# Two Binder Helices on a Resolvase-like Protein

The target is a bacterial Resolvase-like protein, possibly one domain of a longer chain.

Target sequence: MIMTSRFIKIGAAAELLGVSVDTLRKWEVSGELIPDRKSQGGTRFYDSSKLINLGSADSPTICYARISSHELKLDLERQQGILEAYCVSQGWKFEMIQDLGSGMNYHKSGLQKLLEKILRKQTKRLVLTHKDRLLRFGAELIFSVCELQGIEIVVINKGEQLRFVEEELAQDLLEVITAFSARLYNSKSKKSKALLQRLQEEVNTVVRNIDNNITKIKS

Starting binder sequence: GLSPRGRRELRRELRALYREIRRRLYRARRLLELMYEDTYEHWQEAVRRLARGEDPGEARREIRLYSAMLEDVRIAIELIDQLIEVMKMREAQ

This is the structural model for those sequences.
């Protein structure tokens, strides 16, 4: 919240805590949560800094799982199973967020939902099977935000790479090279245009070799 | 499946494949480095043209184009570097 008043009205407090206004009224009557101030007109004001801490105390664990394409759906199911089993073993109440798309796409719906939960302090813990399930680049910034907000980060398989990670990386690379090629074609760069065919040959061969390698392992 | 001898041969074949992929990634990386330098030179020239007031609409379009291309190359190199690290890990298995 940018330049927001520290003291907020009951409607904003309800939104911050993820509860109804009626719940806040019930909590006042019961003494569970009492407004920090009342105006002469009887308007209730809550200290937003205190509410942020209370919200996180009841917040569930969030599990986040992602794959780059539909062809990897079985791997998404495996990620989900690992995350669920881990949370059950720890006795954690959890919510699962699933996402489909590149780790370079910052506009995926699941990622946006996760960021809203983090920023609103509607979670106390984020669980991933691997760091790169969150983002290809920039996961460390999200981790830093979580640390500042007191949200615990758990990465189950810190040292083990997924069997399909090189396939996802290769597809990301091919996508970027395709975009670059289109832009290069529309430029005045003669030197780079002369190198393009060789670049495409190397990248396409890498992708093909990765696909062939995966086939041999699975057979 | 495979016999003990067959499994050893498969592992050798896979390691050779991982090394070949890595070699090609290094070559792709070098090509991208050259393209970065070339693209940066074009970007600089567009900036100089804008500063001199020469065809400022076109100069601004070129700055945007070459900026996007520089970012493409930077991202591609980073993805290549990550792929190289994965290949090294597979080779060590």

Every structure here is modelled, and every effect on binding is a prediction drawn from those models, not a measurement.

## Around the target's R183 and E166

What happens when two charged residues on the binder's helix 2 are replaced, D72V and R90T? D72 packs on the target's F180 and forms a salt bridge with its R183. R90 forms a salt bridge with the target's E166 and hydrogen-bonds to the backbone of L162.

The variant ranks level with the starting design, which stays the working design. V72 still packs on F180 and adds V176, while T90 keeps only a hydrogen bond to E166. The new nonpolar contact probably makes up for some of the lost charge pairing.

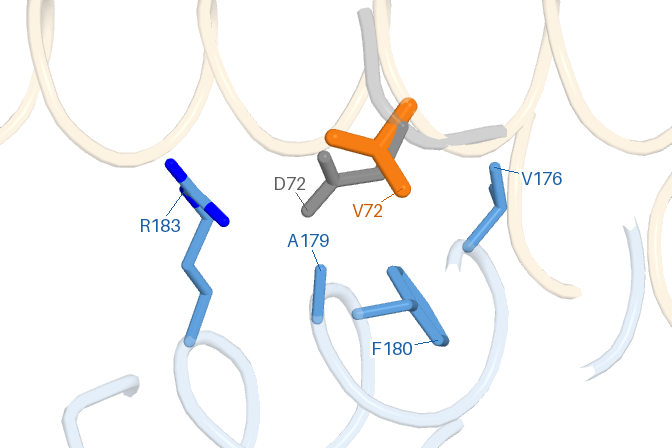
D72V with the target's V176, A179, F180 and R183; the old side chain is gray, the new one orange and the target's residues blue. In every panel, a dashed line is a polar contact in that particular model; a bond that most other predictions lack is treated as absent in the text.

## Facing the target's E202 and S192

How does the binder respond to R24H on helix 1 together with E78D on helix 2? R24 forms a salt bridge with the target's E202 and packs on T205. E78 packs on the target's F137.

Predicted affinity hardly moves, and the working design is unchanged. H24 holds E202 through a hydrogen bond and still packs on T205; D78 still packs on F137. Both edits largely preserve the polar character of their positions, which may be why so little changes.

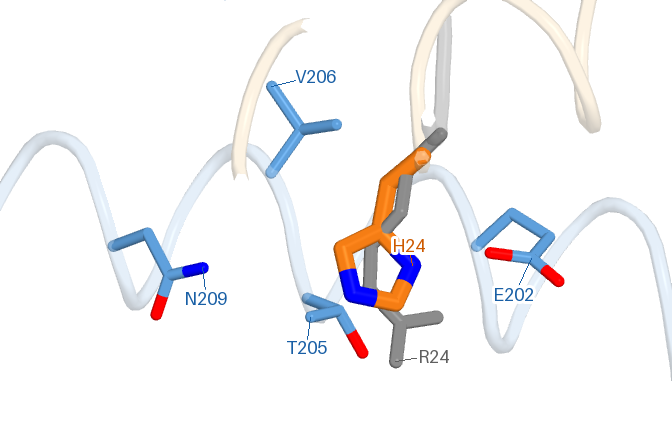
R24H with the target's E202, T205, V206 and N209.

Consider D38H on helix 1 with A76Y on helix 2. D38 hydrogen-bonds to the target's S189 and S192, including the backbone of S192, and packs on K191. A76 is small and only grazes the target's L173, V176 and I177. Does the pair help?

This is a poorer predicted binder, so neither edit is kept. H38 still reaches S189, S192 and K191 but loses the hydrogen bond to the S192 backbone. Y76 gains packing and backbone hydrogen bonds at V176 and F180, yet the ranking drops. One possible reason is the loss of D38's negative charge beside the lysine K191, though the bulky Y76 could also be at fault.

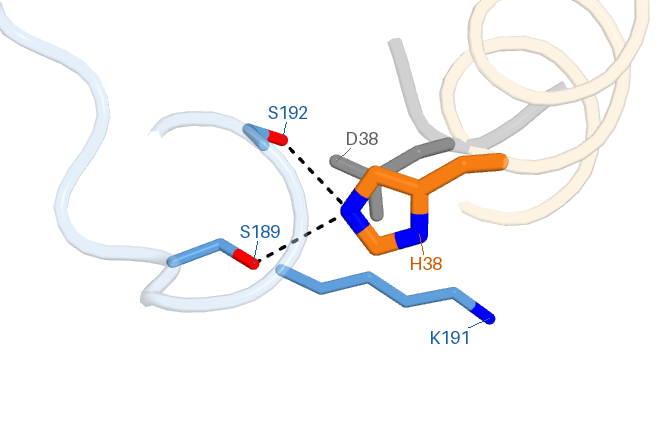
D38H with the target's S189, K191 and S192.

What if two nonpolar side chains on helix 1 change at once, L31Y and M35V? L31 packs on the target's R198 and L199. M35 reaches into a pocket of F180, S192, L195, L196 and L199.

The two designs are predicted to bind about equally well, and the working design stays. Y31 keeps its contacts and adds E202, whereas the shorter V35 gives up L196 and L199. The larger side chain at 31 may offset the smaller one at 35.

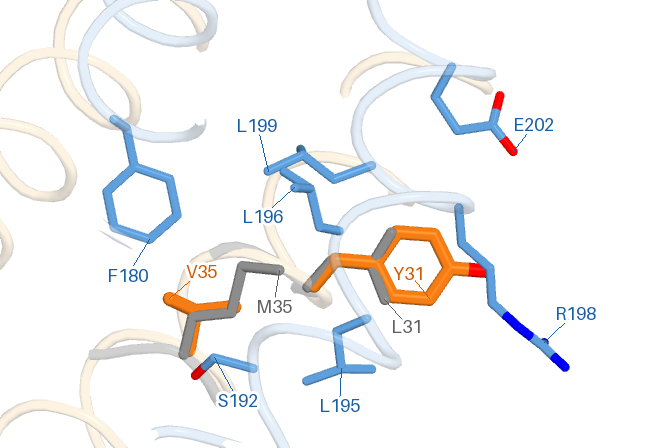
L31Y and M35V with the target's F180, S192, L195, L196, R198, L199 and E202.

Two arginines on helix 1, R24 and R27, both form salt bridges with the target's E202; R24 also packs on T205 and R27 on E202 itself. What do R24H and R27H do together?

There is no clear shift in rank, so the working design keeps both arginines. Each histidine hydrogen-bonds to E202, and the packing at both positions remains. Polar contact with this acidic residue seems to be enough, with no strict need for arginine.

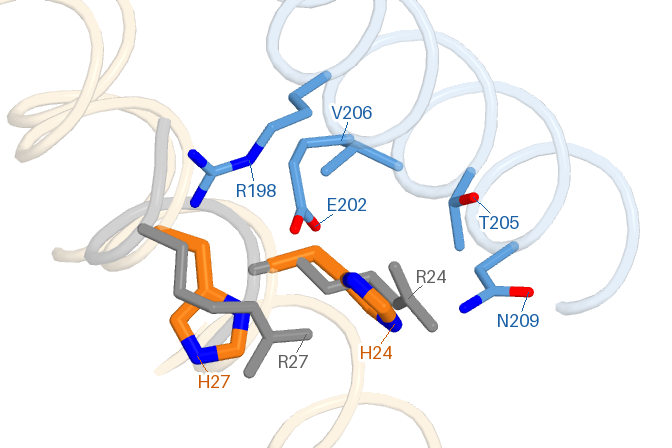
R24H and R27H with the target's R198, E202, T205, V206 and N209.

Now R24H is paired with Q82E on helix 2. R24 has the E202 and T205 contacts already described, and Q82 packs on the target's L169. Where does this variant land?

It ranks higher, and both edits are carried forward into a new working design. H24 hydrogen-bonds to E202, while E82 keeps L169 and gains a salt bridge with the target's R136. R27 loses its salt bridge with E202 but still packs there. Since R24H left the ranking level in two other pairs, the new pairing of opposite charges at R136 is the likelier source of the gain, though no variant tests it alone.

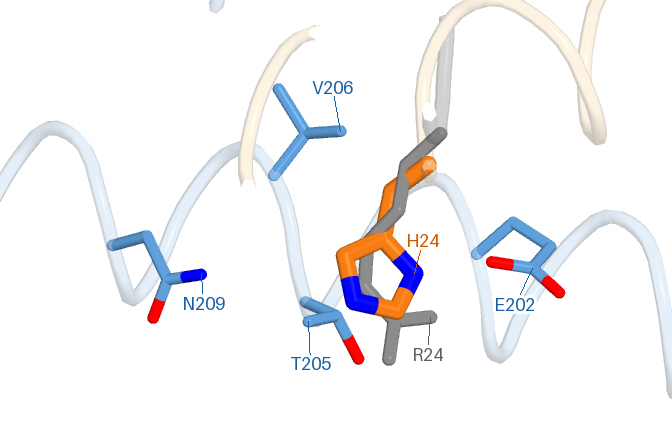
R24H with the target's E202, T205, V206 and N209.

## From the target's V206 to its V176

L25, on helix 1, packs on the target's V206. M89, near the end of helix 2, has no steady contact with the target. What follows from L25Q and M89R?

Predicted affinity falls, and the working design keeps L25 and M89. Q25 still packs on V206, and R89 finds no steady partner. A polar side chain is probably a poorer match for a valine than leucine is, but the contacts alone do not settle which edit matters.

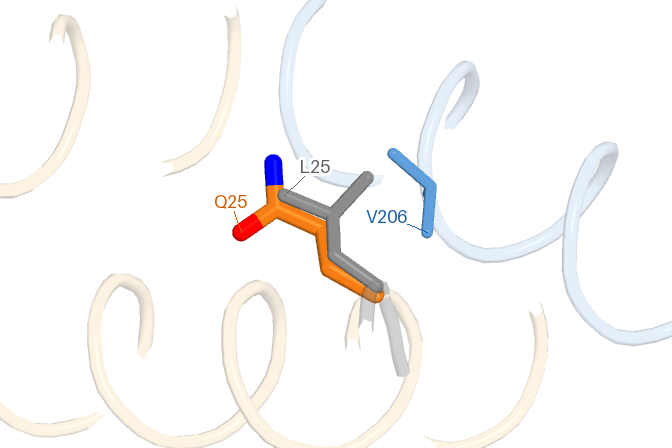
L25Q with the target's V206.

Does helix 2 tolerate E58R and I75Q? E58 has no steady target contact, and I75 packs on the target's V176.

The result is a better predicted binder, and both edits join the working design. Q75 packs on M104 as well as V176. R58 sits close to the target's K188, a like charge that offers no obvious benefit. The wider reach of Q75 is therefore the more plausible reason, though the two edits are not separated.

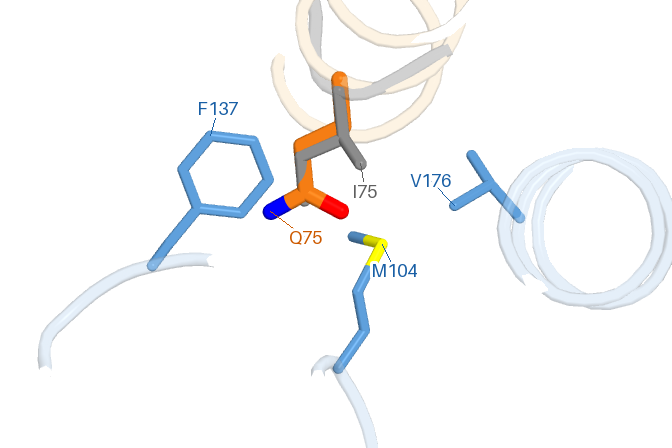
I75Q with the target's M104, F137 and V176.

H42, toward the end of helix 1, packs on the target's S189; D72 still packs on F180 and pairs with R183. What is the effect of H42Y with D72N?

The drop is large, and the working design stays as it was. Yet the contacts look respectable: Y42 packs on K188 and S189 and hydrogen-bonds to the K188 backbone, while N72 packs on A179 and F180 and hydrogen-bonds to R183. The contacts do not explain the fall. Lost charge at 72 is a weak candidate, because D72V removed the same charge in a variant that held level.

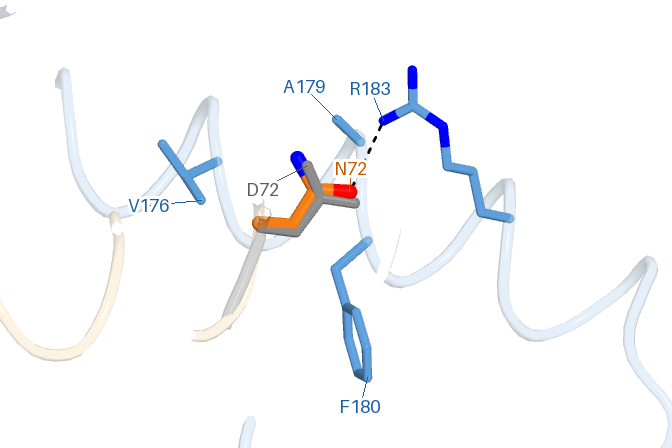
D72N with the target's V176, A179, F180 and R183.

## Between the target's K191 and its L169

How do D38L and E82Q fare together? D38 packs on the target's K191 and hydrogen-bonds to S192, both side chain and backbone. E82 pairs with R136 and packs on L169.

This variant ranks lower and is not adopted. L38 keeps only the packing on K191, and Q82 keeps L169 but loses the salt bridge. Both edits remove a negative charge close to a basic target residue, which probably weakens the fit, but their shares cannot be divided.

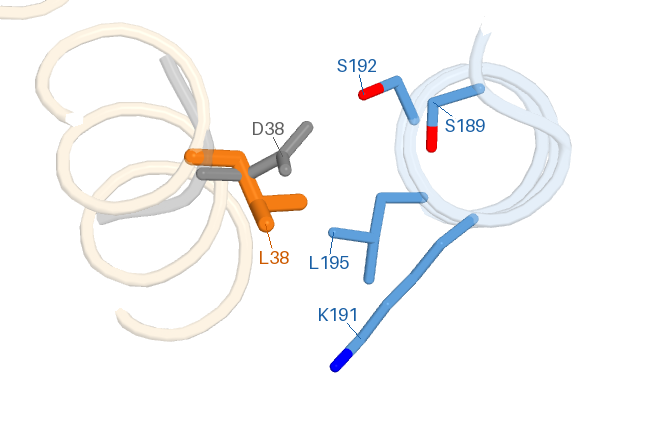
D38L with the target's S189, K191, S192 and L195.

What about D38Y with L83N? D38 has the same K191 and S192 contacts, and L83, on helix 2, packs on the target's E166 and L169.

Predicted affinity falls steeply, and D38 and L83 remain. The model does not place this variant reliably, so new contacts cannot be read from it. Both edits go against the character of their sites: Y38 lacks the negative charge, and N83 is polar where leucine met L169. Either could contribute.

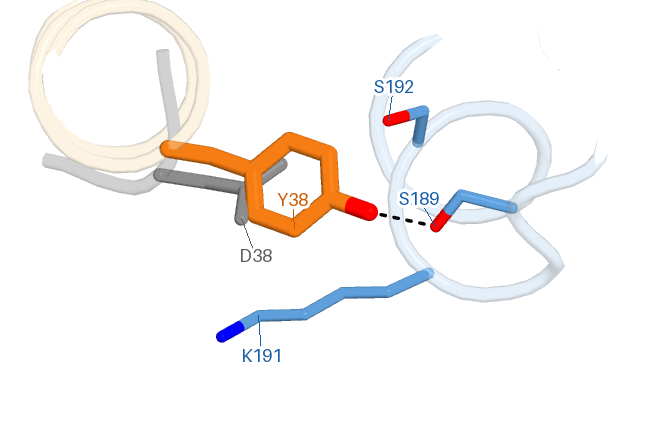
D38Y with the target's S189, K191 and S192.

In the working design, Q75 packs on the target's M104 and V176, while E71 has no steady contact. What happens with Q75I, which restores the starting residue, and E71D?

The variant is a poorer predicted binder, so Q75 and E71 stay. I75 holds V176 but not M104, and D71 still touches nothing steadily. Losing the reach to M104 is a reasonable explanation, consistent with the rise seen when Q75 first appeared, although each time a second edit came with it.

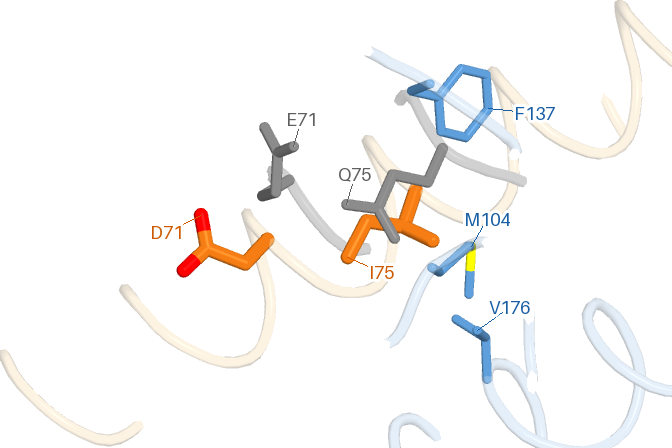
Q75I and E71D with the target's M104, F137 and V176.

## Along helix 1, with partners on helix 2

L34, on helix 1, packs on the target's L195, and E78, on helix 2, packs on F137. What do L34V and E78F do?

The design ranks far lower, and both edits are dropped. V34 still packs on L195, and F78 packs on R136 as well as F137, so added contact does not translate into a better prediction. F78 does remove a negative charge beside R136, one that E78D had kept in a variant that held level; that may be part of the cause, with L34V not ruled out.

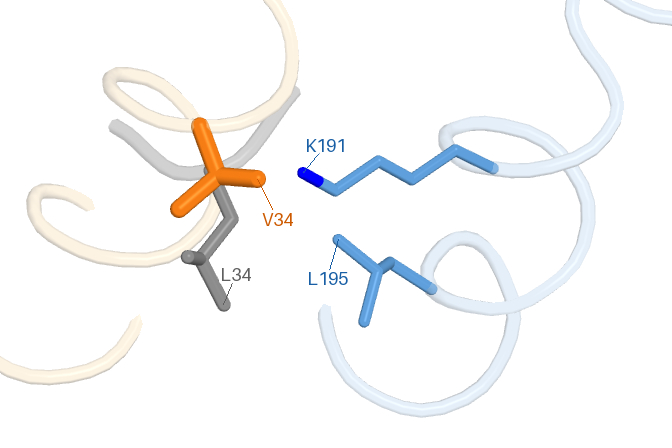
L34V with the target's K191 and L195.

Two acidic residues each face a lysine: E13, on helix 1, forms a salt bridge with the target's K216, and E62, on helix 2, with K188. What is the outcome of E13D and E62S?

The ranking is about even, and the working design is kept. D13 retains the bridge to K216, while S62 has no steady contact. Aspartate carries the same charge as glutamate, which likely preserves the first pairing; the second appears to matter less than its contact suggests.

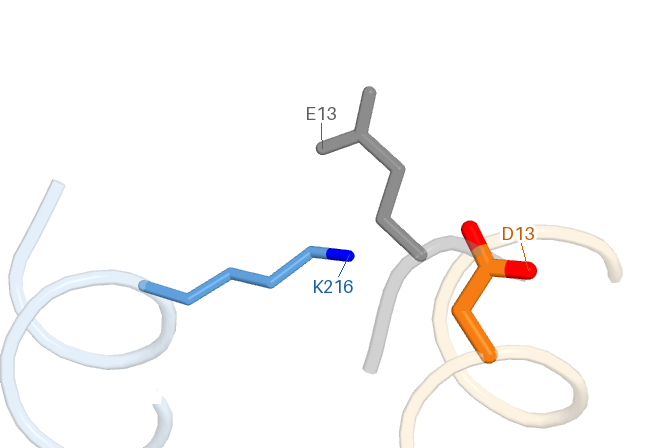
E13D with the target's K216.

Finally for this helix, L17 packs on the target's N209 and N213, and the small A28 lies lightly against L199, E202 and V203. How does the binder take L17I and A28K?

It is a much poorer predicted binder, and neither edit is carried forward. No dependable placement emerges, so the contacts cannot say why. A long, charged lysine may suit the small site near L199 and V203 badly, but L17I could also contribute.

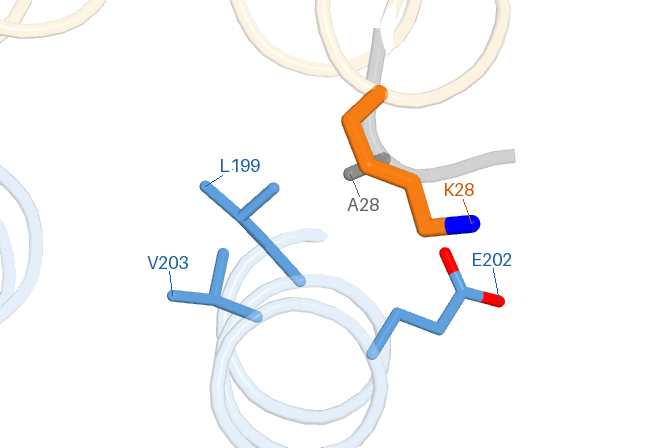
A28K with the target's L199, E202 and V203.

## The whole interface

The best design overall is the working design carrying R24H, Q82E, E58R and I75Q. It ranks far higher than the start, and its predicted interface is modelled with confidence.

Final binder sequence: GLSPRGRRELRRELRALYREIRRHLYRARRLLELMYEDTYEHWQEAVRRLARGEDPGRARREIRLYSAMLEDVRQAIELIDELIEVMKMREAQ

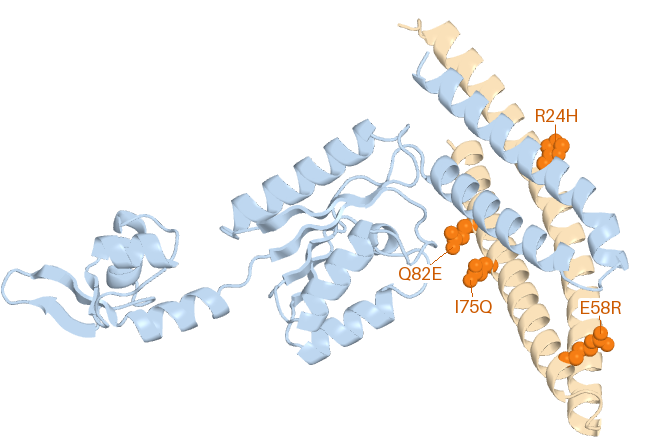
The whole final complex, target pale blue and binder pale orange, with the side chains that differ from the start as orange spheres.

## What this target wants from a binder

The predictions favor two helices with a nonpolar core and charges matched to the target's edges. On helix 1, L25, L31, L32, L34 and M35 cover the target's V206, L199, L195 and F180. L31 and M35 tolerate other nonpolar or aromatic side chains, at least as a pair. On helix 2, L79, I80 and L83 cover D172, L173 and L169. Polar replacements at L25 and L83 appeared only in variants that ranked lower, always with a second edit.

Acidic side chains suit the basic patches. D38, by K191 and S192, is the most consistent case: histidine, leucine and tyrosine there all came with a lower rank, though never alone. E82 facing R136 looks favorable, and E13 or D13 can serve K216. E62 seems dispensable. Near E202, arginine and histidine both appear acceptable at 24 and 27.

At 75, glutamine looks better than isoleucine. What the predictions advise against is removing the negative charge at 38, and trusting extra contacts by themselves: Y76, Y42 and F78 all gained some, and every variant carrying one ranked lower.